# Designing a minibinder for SixA

The target is phosphohistidine phosphatase SixA from an unclassified Saccharospirillum.

Target sequence: MRLMLLRHGQAQASAPRDEQRRLVPAGEVAILRQRQWLDPSVSAFYCSPYQRARESAELIRPTLGDRAPIIDDRLTPDQSIDGALDLLRSAEGESILLVAHNPLLSHLAGVLSGDPYGVSLPTAGLVCLEADGWFPGSAQLLWQK

Starting binder: MFEPRSEEDRRLMLRGFEKFLARNPEQGRIAERQLRESAGRDPDDATLEIYHRMMESLFRRLV

All structures and binding effects here are computed predictions, and none has been tested by experiment.

## D9->V and L12->I

Problem: How do these substitutions in binder helix 1 compare with the starting design, our first incumbent?

Solution: The mutant is far inferior by the score. D9 pairs with target R89 and packs against target F135, whereas V9 holds neither. I12 keeps target F135 but loses D132, the pose shifts, and binder R5 leaves target R89. Losing the salt bridge is a plausible cause, though neither substitution is isolated.

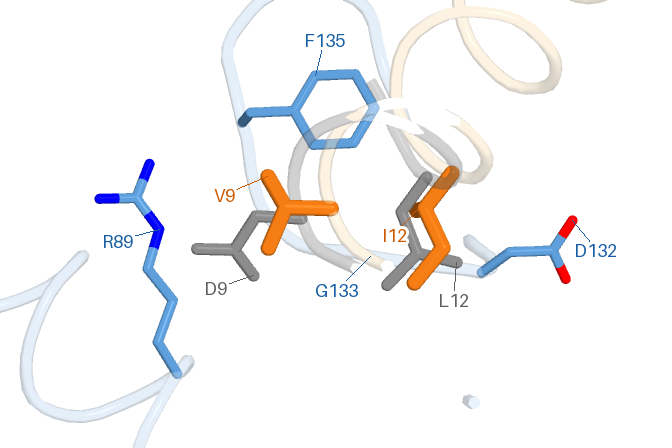
D9->V and L12->I near target R89, D132 and F135, with old side chains gray, new ones orange and target residues blue. Only one of the repeated predictions is pictured each time, with dashes for its possible hydrogen bonds; the text follows the consensus of the predictions, so the two can differ.

## R5->M and R23->L

Problem: What happens when two binder arginines become hydrophobic?

Solution: The calculation strongly disfavors the mutant and finds no reliable pose. In the incumbent, R5 rests against target R89 despite their like charges, while R23 hydrogen-bonds to the backbone of target G137 and A139. Leucine's side chain cannot make those bonds, which may explain part of the loss.

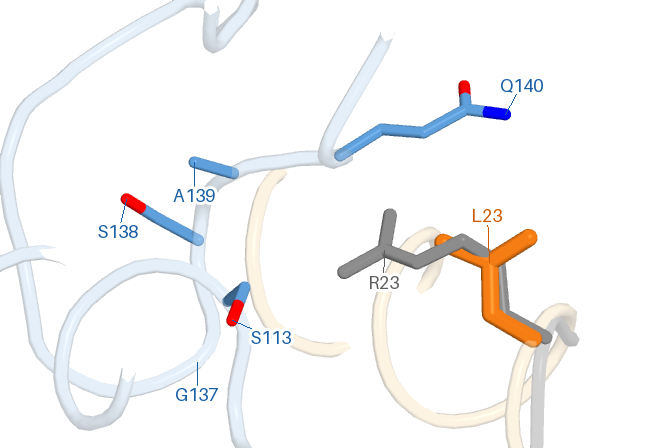
R23->L laid onto the earlier pose, near target G137, A139 and Q140.

## F2->L and L62->R

Problem: What follows from changing a loop residue near each end of the binder?

Solution: Predicted binding is about unchanged, and the incumbent stays. L2 keeps the contacts of F2 with target L85, R89 and F135, missing only P136. R62 gives up the packing of L62 on target P116. Neither lost contact appears essential in this design.

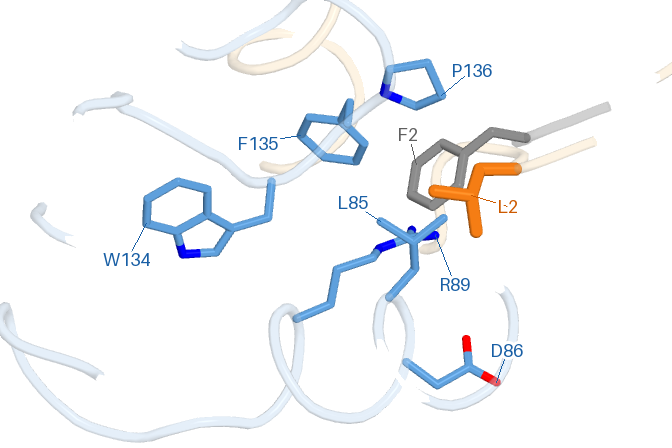
F2->L near target L85, R89, F135 and P136.

## F2->Q and M13->D

Problem: Can polar side chains stand in for these two hydrophobic binder residues?

Solution: The pair is predicted to weaken binding greatly, and no dependable pose emerges. F2 and M13 both lie against target F135 in the incumbent. Glutamine and especially charged aspartate probably cover that aromatic ring poorly, though their separate effects are unknown.

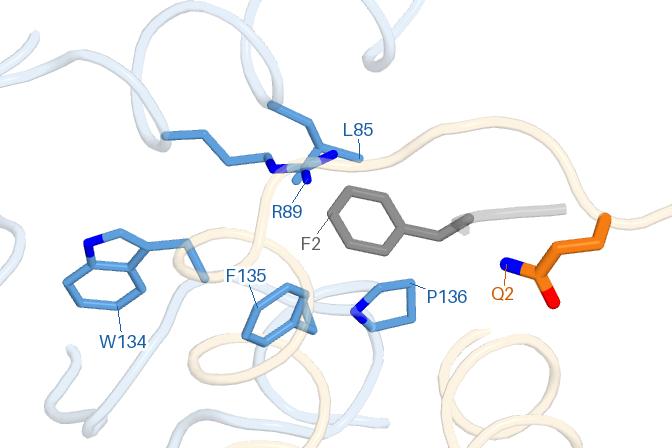
F2->Q laid onto the earlier pose, near target L85, F135 and P136.

## M1->A and V63->L

Problem: Do the binder's terminal residues matter when neither has a stable target contact?

Solution: The mutant is superior by the score and becomes the incumbent, carrying both substitutions forward. A1 packs on target D82, and its backbone hydrogen-bonds to target D82 and R89. The longer L63 reaches target I81 and P136. Binder E3 gains a backbone bond to target R89, and binder L62 now meets target H107 and V111, while binder F2 leaves target R89 and binder R23 leaves target Q140. Better seating of both ends may account for the gain.

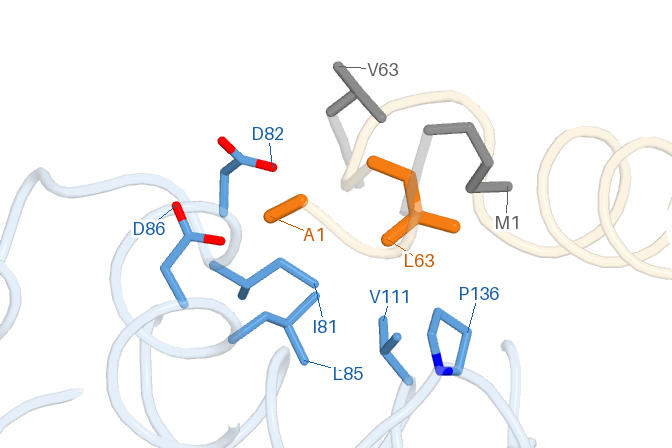
M1->A and V63->L near target I81, D82 and P136, with the old binder laid onto the new pose.

## F2->L and L62->R, with A1 and L63

Problem: How does this pair fare on the new incumbent?

Solution: This time it is disfavored by the calculation. L2 touches target P136 just as F2 does. R62 hydrogen-bonds to target H107 and the P116 backbone, but abandons V111. Binder A1 and L63 also lose their packing on target D82 and I81, respectively. The same substitutions may cost more now because there is more terminal packing to disturb.

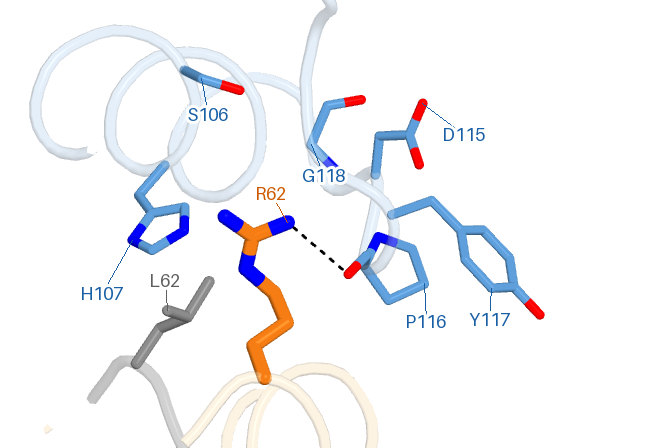
L62->R near target H107 and P116, with the old binder laid onto the new pose.

## F59->Y and L62->V

Problem: What do an added hydroxyl and a shorter side chain do in the binder's C-terminal loop?

Solution: They are predicted to weaken binding. F59 spreads across target G110, V111, G114, D115 and P116, while Y59 touches only V111 and P136. V62 trades target H107 and V111 for P116, and binder L63 loses target I81. The glycine-lined patch may have little room for a hydroxyl, and valine may lack the reach of leucine.

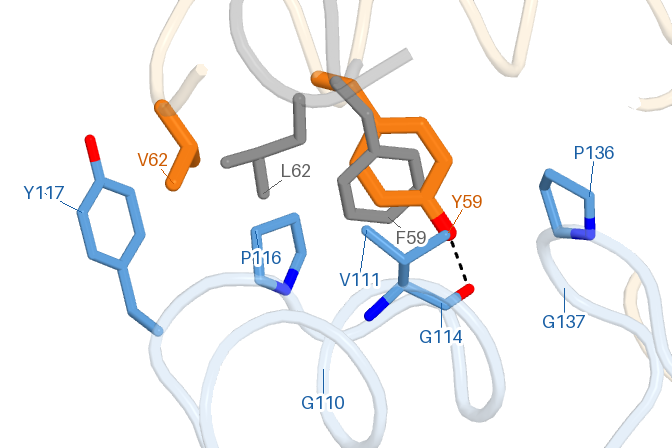
F59->Y and L62->V near target G110, V111, G114, P116 and P136.

## A1->M and M55->W

Problem: How does the binder respond to larger residues at its N-terminus and in helix 3?

Solution: By the score, this mutant is much inferior. M1 loses the bonds of A1 to target D82 and R89. W55 keeps the packing of M55 on target P136, bonds to its backbone, and adds target G114 and G137. However, binder F20 and R23 lose target G137, and binder E3 loses target R89. The bulky ring may gain its contacts by displacing its neighbors.

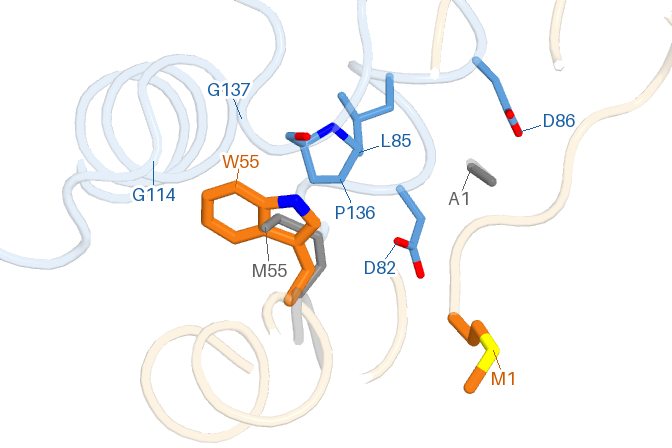
M55->W and A1->M near target D82, G114, P136 and G137.

## A1->M and K19->R

Problem: What if methionine at binder position 1 accompanies a swap of positive residues in helix 1?

Solution: The calculation disfavors the combination. R19 preserves the salt bridge that K19 makes with target D132, but M1 again lacks the contacts of A1 with target D82 and R89. That makes position 1 the likelier cause, without proving it.

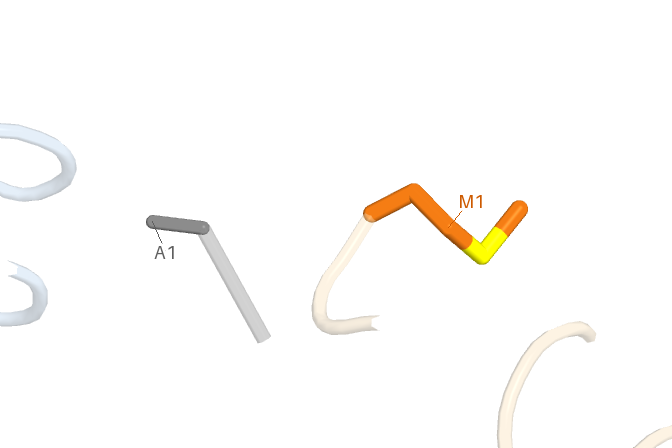
A1->M with the old binder laid onto the new pose and no target residue close enough to draw.

## K19->H and R23->L

Problem: How does binder helix 1 fare with histidine and leucine in place of two positive residues?

Solution: Binding is predicted to weaken. H19, shorter and usually neutral, loses the salt bridge to target D132. L23 loses the hydrogen bonds to the backbone of target G137 and A139. Neither finds a lasting replacement, suggesting that this target loop suits long, positive hydrogen-bond donors.

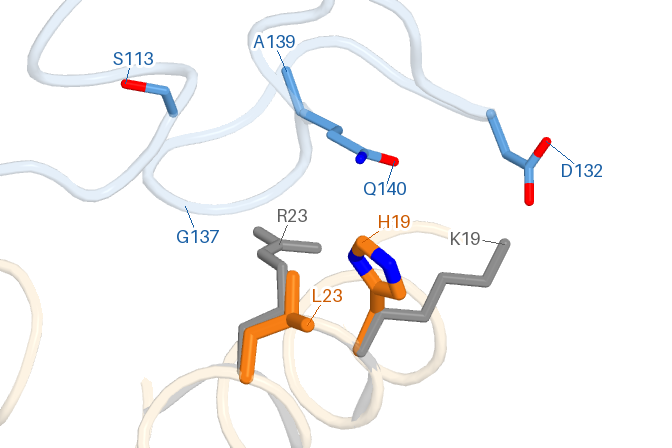
K19->H and R23->L near target D132, G137 and A139.

## M55->W and L62->R

Problem: What happens when tryptophan in binder helix 3 is combined with arginine in the following loop?

Solution: The mutant is heavily disfavored by the calculation. W55 adds target V111 to its contact with P136, but R62 loses V111 and only grazes target H107. At the other end, binder A1 and E3 lose their backbone bonds to target R89. Both W55 mutants disturb distant contacts, consistent with a ring too large for the site, although neither tests it alone.

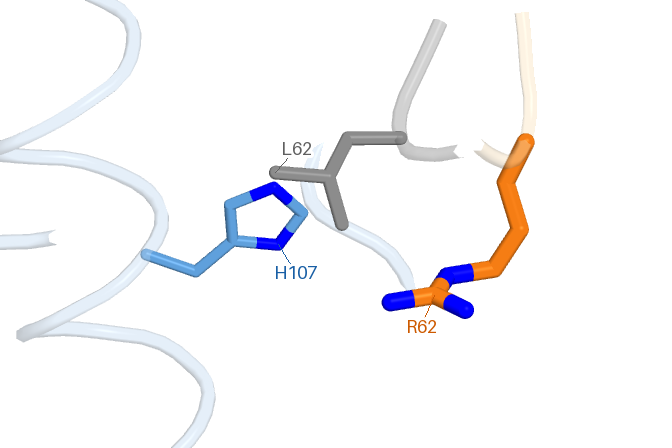
L62->R near target H107, with the old binder laid onto the new pose.

## Y51->L and L62->M

Problem: What is the effect of these two hydrophobic replacements in the binder?

Solution: The result is inferior by the score. Y51, in helix 3, hydrogen-bonds to the backbone of target P136; L51 has no hydroxyl and merely brushes that residue. M62 retains target H107 and V111, though binder L63 loses target I81. The missing hydrogen bond is a reasonable suspect.

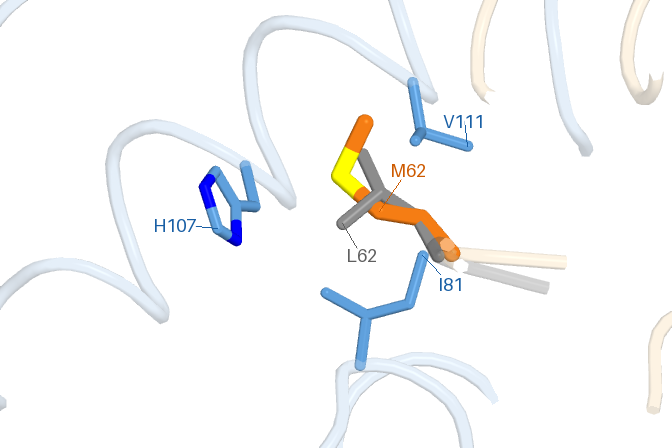
L62->M near target I81, H107 and V111.

## A1->M and E18->A

Problem: How does methionine at binder position 1 fare alongside alanine in helix 1?

Solution: This pairing is predicted to weaken binding. Neither E18 nor A18 holds a target contact, while M1 once more forfeits target D82 and R89. The repeated loss suggests that alanine lets the N-terminal backbone settle closer, although an effect of A18 on its helix remains possible.

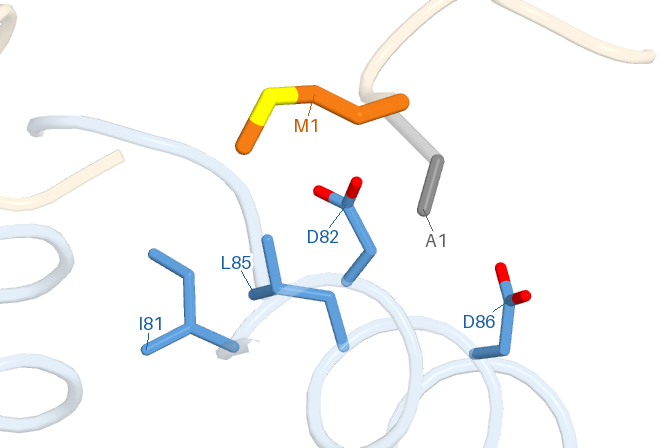
A1->M near target I81, D82, L85 and D86.

## D9->E and E56->R

Problem: What comes of lengthening an acid in binder helix 1 and reversing a charge in helix 3?

Solution: The calculation favors this mutant, which becomes the incumbent with both substitutions. Like D9, E9 pairs with target R89 and packs on target F135. Position 56 has no persistent target contact before or after. Binder L62 gains target I81, binder L63 exchanges target I81 for V111, and binder A1 stops packing on target D82. These contacts do not clearly explain the gain. Glutamate's reach or the change in overall charge might contribute.

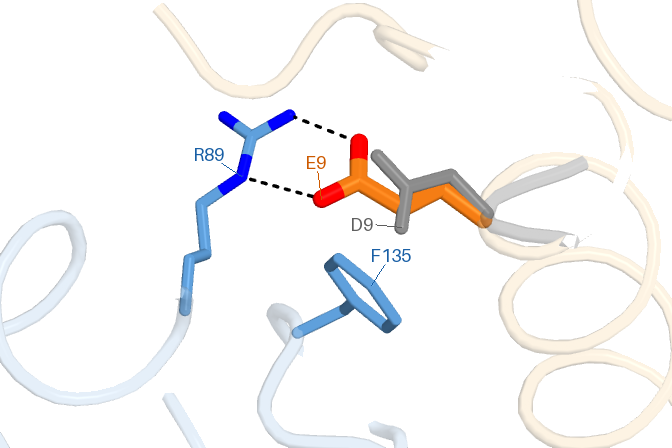
D9->E near target R89 and F135.

## L62->A and L63->V

Problem: What happens when the binder's two C-terminal leucines shrink?

Solution: The mutant is inferior to the incumbent by the score. L62 covers target I81, H107 and V111, and L63 covers target V111 and P136. Neither smaller residue stays in contact. Binder E9 also loses target F135, and binder F20 loses target G114. This largely hydrophobic surface appears to need longer side chains.

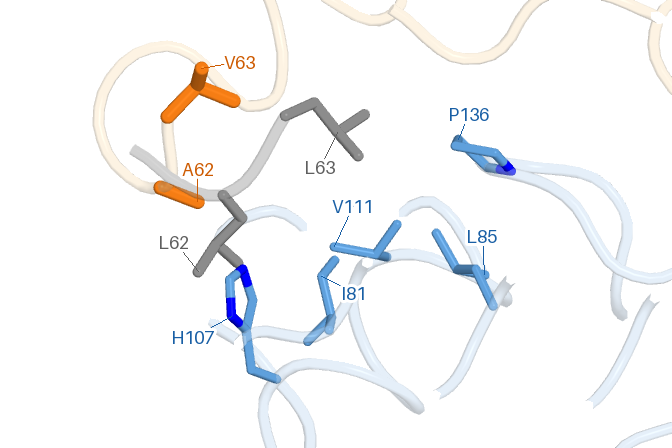
L62->A and L63->V near target I81, H107, V111 and P136.

## E9->K and F59->K

Problem: Can lysine serve at both an acidic and an aromatic binder position?

Solution: Predicted binding weakens sharply, with no trustworthy pose. K9 would put a positive charge where E9 pairs with target R89. K59 would replace the ring lying across target G110, V111 and P116 with a flexible, charged chain. Either mismatch could be responsible.

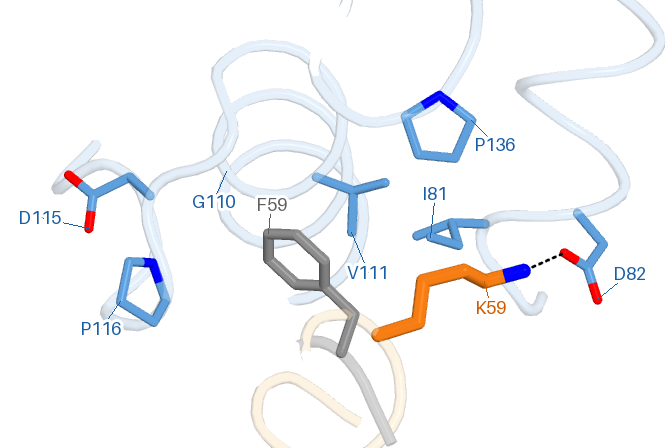
F59->K near target G110, V111, D115 and P116.

## E9->Y and M13->V

Problem: How do an aromatic and a branched residue behave on the face of binder helix 1 that meets target F135?

Solution: They are strongly disfavored by the calculation. V13 still touches target F135, as M13 does, but Y9 loses both F135 and the salt bridge to target R89. Binder E3 and R5 also leave target R89, and R5 loses its salt bridge to target D86. Every mutant without an acid at position 9 fares much worse, suggesting that this charge helps organize the region.

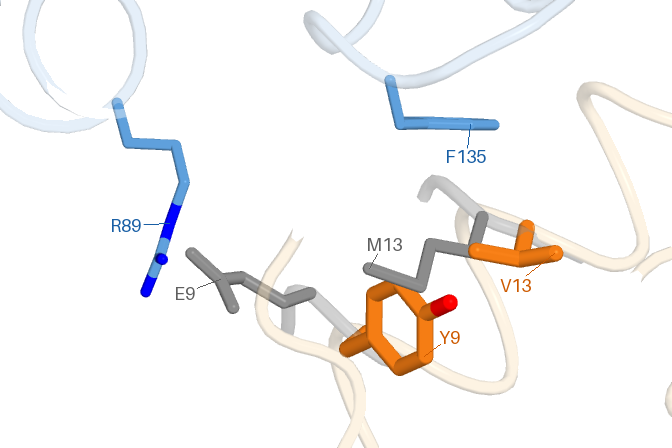
E9->Y and M13->V near target R89 and F135.

## What the target wants from a binder

The best design carries M1->A, D9->E, E56->R and V63->L. It is far superior to the start by the score, and its interface is predicted with confidence.

Final binder: AFEPRSEEERRLMLRGFEKFLARNPEQGRIAERQLRESAGRDPDDATLEIYHRMMRSLFRRLL

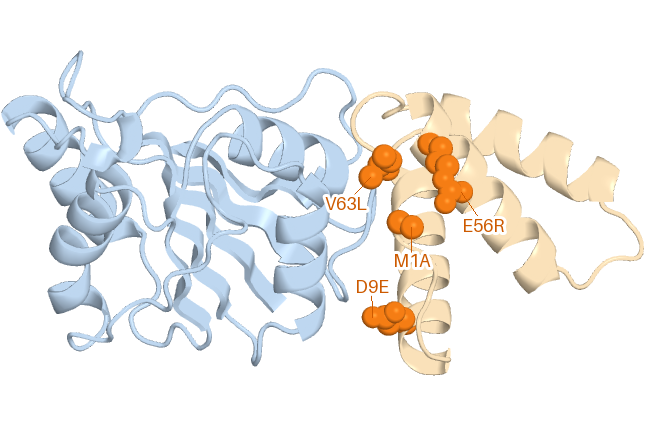
The final complex, with the target pale blue, the binder pale orange and side chains that differ from the start as orange spheres.

Since substitutions come in pairs, preferences at single positions are inferences. The predictions favor an acid at binder position 9 facing target R89, and long positive residues at 19 and 23 for target D132 and the G137/A139 backbone. Binder R15, never varied, also pairs with target D132, while binder R5 pairs with target D86.

Around target F135 and P136, they favor hydrophobic side chains at binder positions 2, 12, 13 and 55, with Y51 supplying a hydrogen bond. Binder F59, L62 and L63 cover the patch around target I81, H107, V111 and P116. Alanine is preferred to methionine at binder position 1, although it holds no steady contact in the final model.

The predictions argue against removing the acid at binder position 9, placing polar residues at 2 and 13 together, leucine at 23 or 51, tryptophan at 55, and tyrosine or lysine at 59. Once the C-terminal leucines are seated, shortening them or introducing a charge at 62 is also disfavored.